The starting design is a nanobody that sits against a largely helical face of a BON domain-containing protein from Planctomycetota.

Target sequence: MTTASIDDIRPRAQAALASSPIYELRDLQVQDRSGVLLICGAVSSFYHKQLAQEVVRSVCKGIEVVNSIHVE

Starting nanobody: QVQLVESGGGLVQAGGSLRLSCAASGRTFSNMSWGWFRQAPGKEREFVAAIFSRDGKIYYADSVKGRFTISRDNAKNTVYLQMNSLKPEDTAVYYCAAFTLVVFGGFDVFLTFYWGQGTQVTVSS

This is the structural model for those sequences.
């Protein structure tokens, strides 16, 4: 069972983005909104938006992830 | 460790075409995704195209949409970038990338990239 509380998972998701070798992911923010993880910020392409989602989803099994990243 | 070797770069006139190849060898992962990046002199390495392994979706940078096509031959562990209608601003070193999510310590996840050494593409006017 890889499920942990959202209080533990949010910081891990944030750290995974902050340590990314892809620089655009490093300034994105992960927020806990009523048991849902929200990814916020801006990136330059839909590739970066999708990549960030893959990273966060891999950290948090069983928790809903909402991708609110803006593509500019 | 996966090893990536690019080929197919060179000098071409504007409007021309090139096809880049990236042969992967060594240890590969079934969930590995593939992409192409490029770096022009004095600029940051920038995204060009990628195929995600999870759903097979393909993404392109806006600057290359409609001109470049990424494809993969799974039997050969090779990724291609077909570059048509080349422009001088496409001049760069092109890097093949493989990327995956690696689990460390049972639950820490890292986005990990493996890079080739790059192949030069020069588009003259």
């Amino acid at each position: 069972m890889t499920t942990a509380s959202i209080d533990d998972i949010r910081p891990r998701a944030q750290a995974a983005l902050a340590s990314s070798p892809i620089y655009e992911l490093r300034d994105l923010q992960v927020q806990d909104r009523s048991g849902v993880l929200l990814i916020c910020g801006a990136v330059s392409s839909f590739y970066h938006k999708q990549l960030a989602q893959e990273v966060v989803r891999s950290v948090c099994k069983g928790i809903e992830v909402v991708n609110s990243i803006h593509v500019e | 460790q996966v090893q990536l070797v690019e080929s197919g770069g060179g000098l071409v006139q504007a409007g021309g075409s090139l096809r880049l190849s990236c042969a992967a060898s060594g240890r590969t992962f079934s969930n590995m995704s593939w992409g192409w990046f490029r770096q022009a002199p004095g600029k940051e390495r920038e995204f060009v195209a990628a195929i995600f392994s999870r759903d097979g979706k393909i993404y392109y940078a806006d600057s290359v949409k409609g001109r470049f096509t990424i494809s993969r031959d799974n039997a050969k562990n090779t990724v291609y970038l077909q570059m048509n209608s080349l422009k001088p601003e496409d001049t760069a070193v092109y890097y093949c990338a493989a990327f995956t999510l690696v689990v460390f310590g049972g639950f820490d996840v890292f986005l990990t990239f493996y890079w080739g050494q790059g192949t030069q593409v020069t588009v003259s006017s």

Numbering runs sequentially along each chain rather than by an antibody scheme. All structures and effects described here come from computer prediction, and real binding may differ.

The binder's framework residues F37 and F47 join A50, F52 and Y59 of CDR2 around target Y47, while binder R54 forms a salt bridge with target E54. CDR3 lays F99, L101, V109, L111 and F113 over a mostly nonpolar surface, including target P21, I22, L51, V55 and V59, and its F107 rests against target R12. Each candidate is compared with the baseline, the best design so far.

What does F113E do to the binder's predicted affinity? It lowers it sharply. The CDR3 phenylalanine lies against P21 and I22 in a target loop, and with glutamate there the binder finds no reliable placement. Burying a charge against nonpolar side chains is probably too costly.

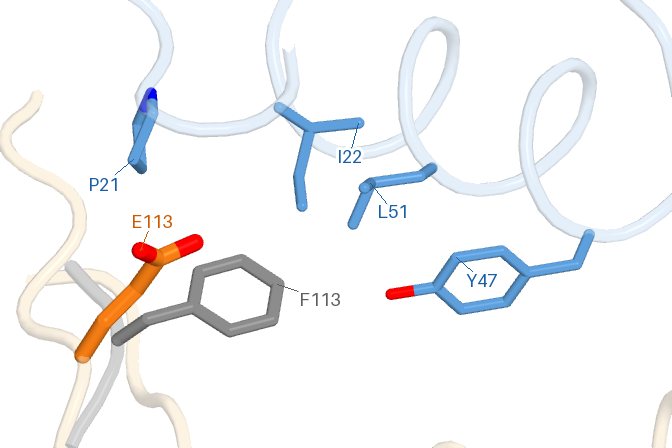
F113E is overlaid on the baseline pose near target P21, I22, Y47 and L51, with the old side chain gray, the new one orange and target residues blue. The close-ups each come from a single predicted structure, whose polar contacts are dashed; only those that persist from model to model count as bonds in the text.

True or false: F99R/F113L is expected to make the nanobody a weaker binder. True, it is predicted to be much weaker. These two CDR3 rings cover target Y47 and L51, and P21 and I22, respectively. With one replaced by a long cation and the other by a smaller aliphatic group, the pose becomes uncertain. Either change could be responsible.

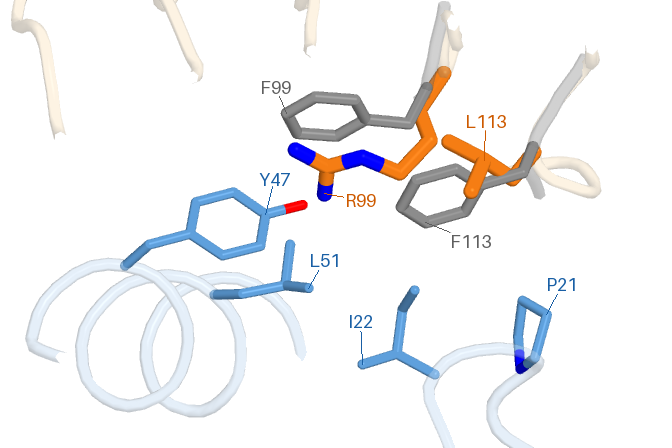
F99R/F113L is overlaid on the baseline pose beside target P21, I22, Y47 and L51.

Briefly: L111V and predicted binding? It impairs it severely. Binder L111 in CDR3 spans target P21, L51 and V55, linking the loop to the helix, and the variant has no dependable pose. Valine is also hydrophobic but is shorter, which suggests that reach matters here.

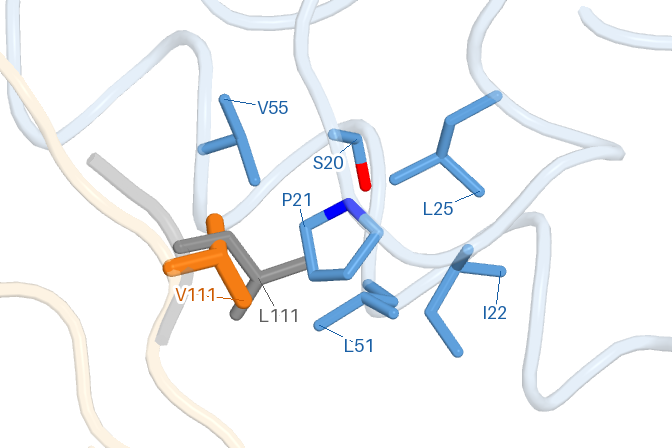
L111V is shown with target S20, P21, I22, L25, L51 and V55.

Is the binder improved by V109H? It appears not; modelled binding worsens. The CDR3 valine touches target S58 and V59. Histidine stays against S58 and hydrogen-bonds to its backbone, but loses V59. The new bond apparently cannot make up for a bulkier ring's poorer fit.

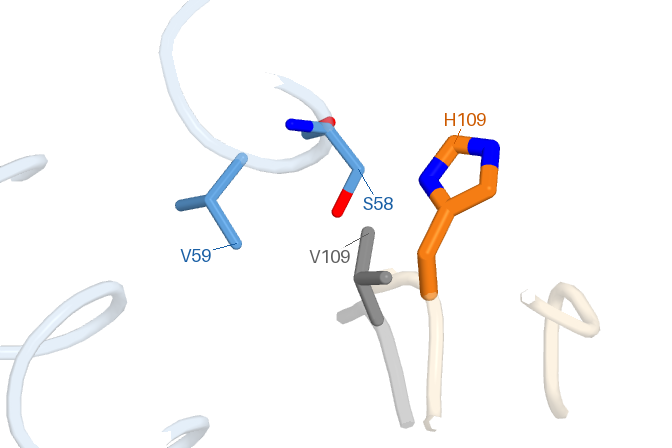
V109H is shown beside target S58 and V59.

Is the R54Y variant predicted to bind less well than the baseline? Yes, far weaker binding is expected. Tyrosine removes the CDR2 salt bridge to target E54, and no convincing pose remains. The lost charge, the rigid ring or both might be the cause.

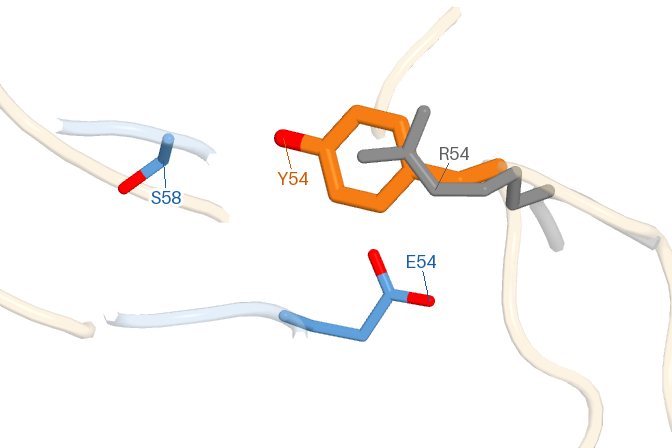
R54Y is shown near target E54 and S58.

How does Y59W/F99I affect computed affinity? It lowers it. In CDR2, tryptophan keeps the tyrosine's contacts with target F46, Y47 and Q50, while in CDR3, isoleucine holds target L51 but loses Y47. The whole binder shifts: its F37 leaves target Y47, its L101 slides from target E54 and V55 to S58, and its M32 moves onto target E54 and V55. Looser packing around target Y47 may explain the decline, though the two changes cannot be separated.

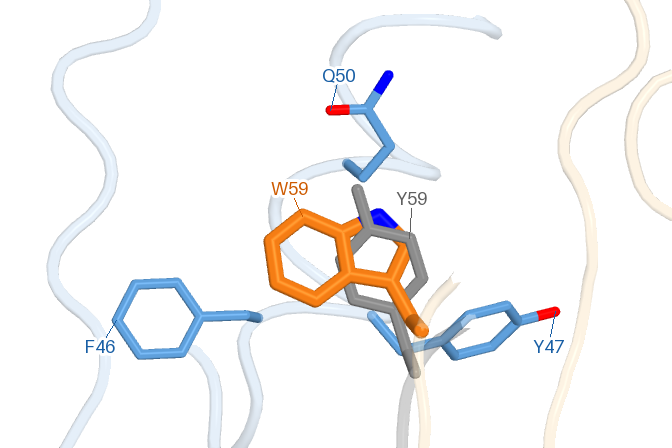
Y59W is shown against target F46, Y47 and Q50.

True or false: R54K/V109L weakens modelled binding. True, according to the prediction. Lysine keeps the positive charge that pairs with target E54, and leucine enlarges the side chain facing target S58 and V59. Both look conservative, yet the binder no longer settles into a clear position, and neither change can be singled out.

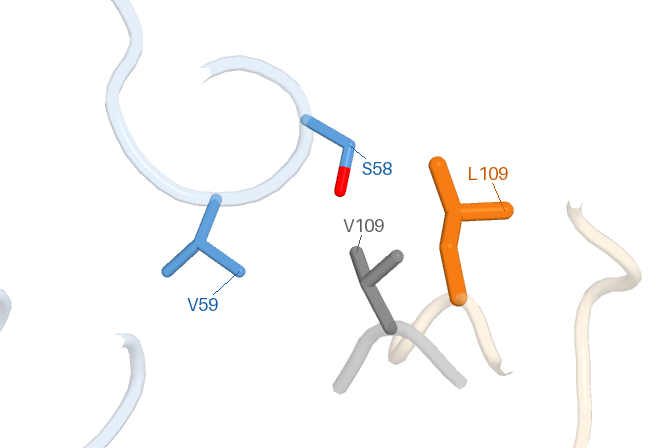
V109L is shown beside target S58 and V59.

In short, what does V109Y mean for binding? It is expected to impair it. Tyrosine touches target S58 but gives up V59, and binder F113 loses target P21 as well. As with histidine, a large side chain here seems to unsettle the packing of CDR3.

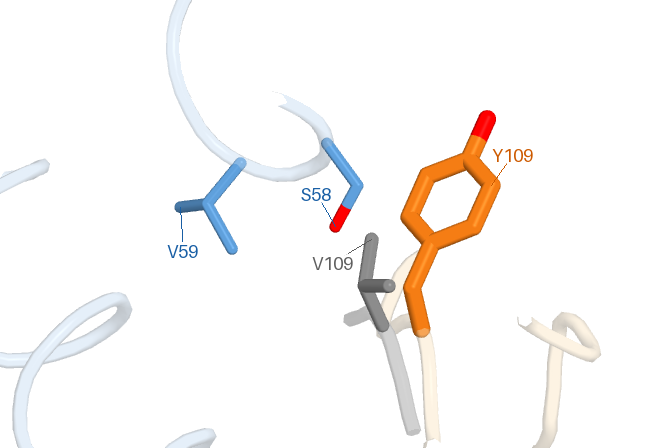
V109Y is shown next to target S58 and V59.

Does R54S improve the binder? It appears so; predicted binding strengthens. Serine replaces the salt bridge with a hydrogen bond to target E54, and neighboring binder D55 gains one to target Q50. A small polar residue may let CDR2 settle more snugly, which would also make bulk the likelier problem with tyrosine. R54S is carried into the baseline.

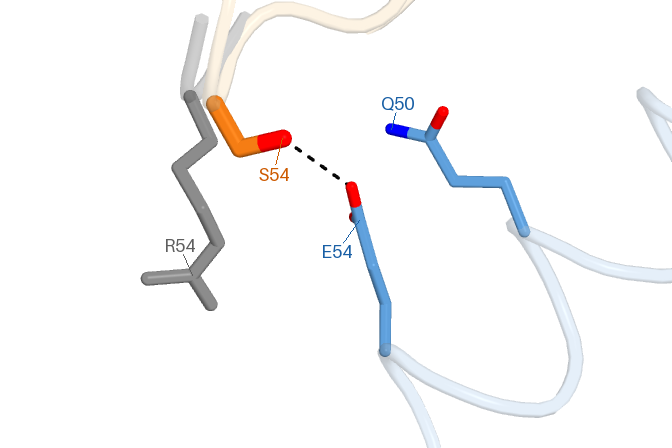
R54S is shown with target Q50 and E54.

Is A50N/Y59Q expected to bind less well than this baseline? Yes, much weaker binding is predicted. Binder A50 sits against target Y47, while binder Y59 lies on target F46, Y47 and Q50 and now also hydrogen-bonds to Q50. With amides at both CDR2 positions, the placement is unreliable. Together they probably spoil the nonpolar pocket around target Y47.

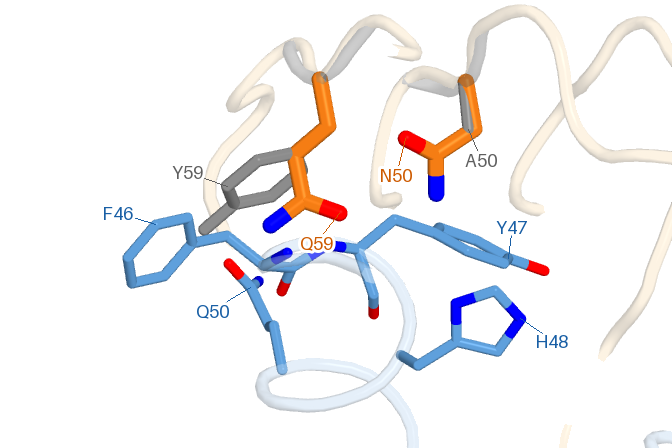
A50N/Y59Q is overlaid on the baseline pose near target F46, Y47, H48 and Q50.

What does L101F/V109A do to predicted affinity? It raises it. Phenylalanine keeps the leucine's contacts with target E54 and V55 and extends to S58. Alanine withdraws from target V59 and only grazes S58, while framework F47 picks up target S45. The larger ring may use room freed by the smaller residue, but neither CDR3 change is tested alone. Both join R54S in the baseline.

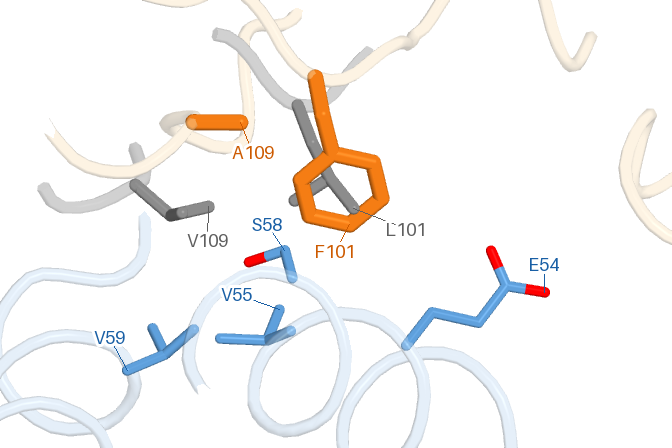
L101F/V109A is shown along target E54, V55, S58 and V59.

True or false: K57N/F99E is predicted to make this a weaker binder. False; its computed binding barely shifts. In CDR2, lysine only brushes target Q50, whereas asparagine hydrogen-bonds to it. In CDR3, glutamate loses the phenylalanine's contact with target L51 but stays against Y47 and hydrogen-bonds to it. Polar gains may offset the lost packing, and the baseline stays as it is.

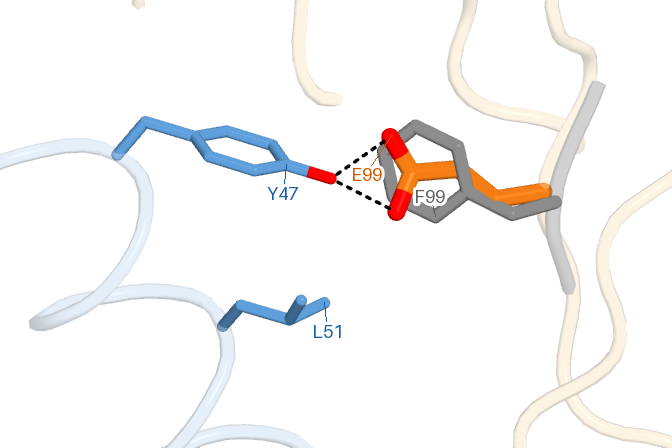
F99E is shown beside target Y47 and L51.

Briefly: K57N alone and predicted binding? It impairs it greatly. This time the asparagine makes no lasting contact with the target, and binder D55 and Y59 both lose their hydrogen bonds to target Q50. Lysine may help hold CDR2 in shape. The previous candidate suggests that F99E can compensate, although how it does so is unclear.

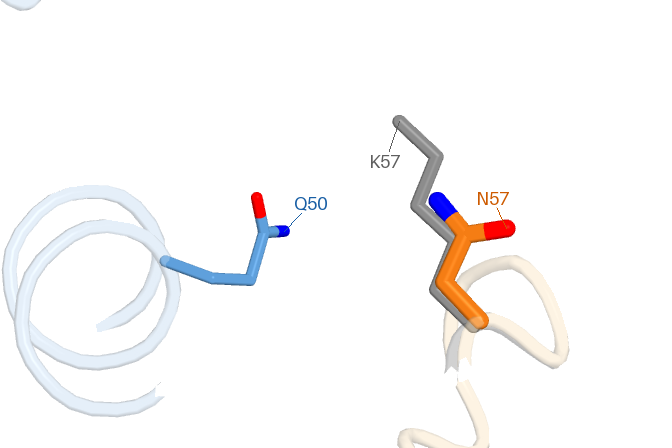
K57N is shown near target Q50.

Is the current baseline improved by F113E? It appears not; modelled binding worsens drastically. As in the starting design, swapping the ring on target P21 and I22 for a carboxylate leaves no trustworthy pose. The gains elsewhere do not seem to make this contact dispensable.

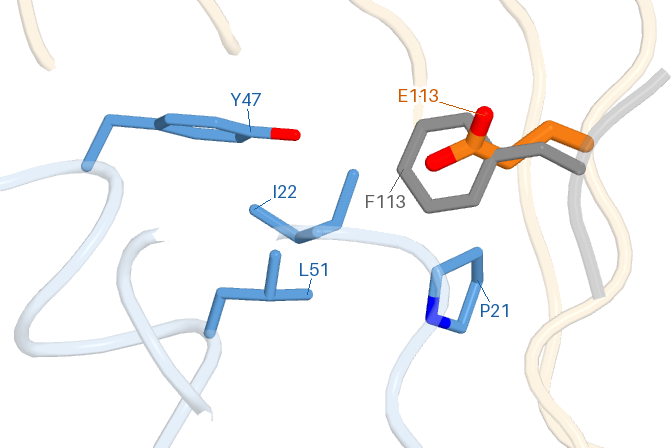
F113E is shown with target P21, I22, Y47 and L51.

Is weaker binding predicted for F104D/T112Y? Yes, it is expected to be far weaker. Neither CDR3 position touches the target consistently before or after, so the contacts offer no explanation. An effect on the loop's own shape is one possibility.

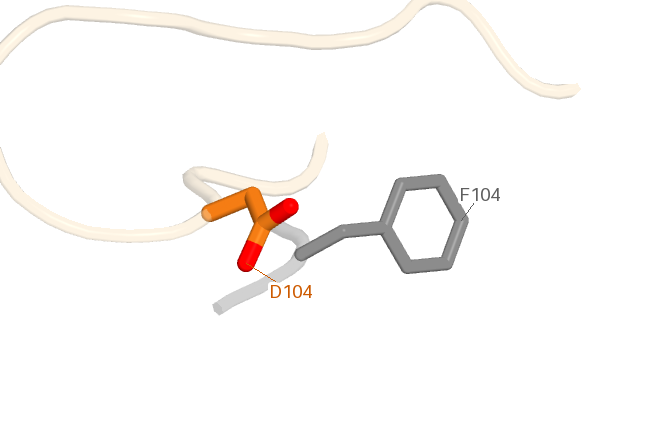
F104D is shown with no target residue close enough to draw.

What does K57N/T100V do to expected affinity? It lowers it steeply. Asparagine loses the lysine's light touch on target Q50, and binder position 100 in CDR3 stays clear of the target with either side chain. Binder D55 and Y59 again lose their bonds to target Q50, and binder F47 leaves target S45. Since K57N alone also causes a large drop, T100V need not be to blame, but it brings no rescue.

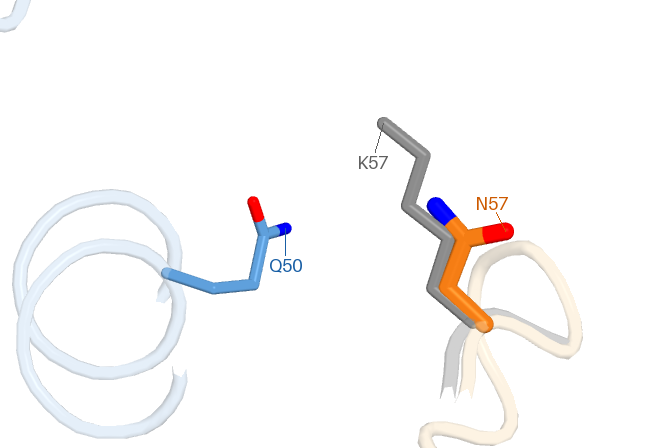
K57N, here accompanied by T100V, is shown near target Q50.

The best design overall carries R54S/L101F/V109A. It is predicted to bind far better than the start, with moderate confidence in the modelled interface.

Final nanobody: QVQLVESGGGLVQAGGSLRLSCAASGRTFSNMSWGWFRQAPGKEREFVAAIFSSDGKIYYADSVKGRFTISRDNAKNTVYLQMNSLKPEDTAVYYCAAFTFVVFGGFDAFLTFYWGQGTQVTVSS

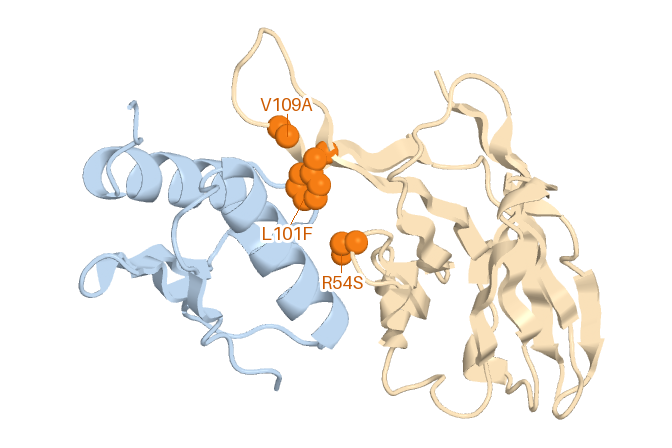
The final complex is shown with the target pale blue, the binder pale orange and the side chains that differ from the start as orange spheres.

For this target, the predictions favor a mostly nonpolar, aromatic pocket around its Y47, built from binder F37, F47, A50, F52, Y59 and F99. The target's P21, I22, L51 and V55 are best covered by hydrophobic side chains with enough reach, namely leucine at binder position 111 and phenylalanine at 113. Near target S58, phenylalanine at 101 paired with alanine at 109 is preferred. Polar contacts complete the site: a small hydrogen-bonding residue at binder position 54 meets target E54, binder D55 and Y59 bond to target Q50, and binder D108 forms a salt bridge with target R12.

The predictions discourage a negative charge at binder position 113, a shorter side chain at 111, bulky rings at 54 or 109, and amides at 50 and 59 together. They also favor keeping binder K57, whose replacement is tolerated only alongside F99E, and caution with CDR3 residues such as F104 and T112, which may matter without touching the target.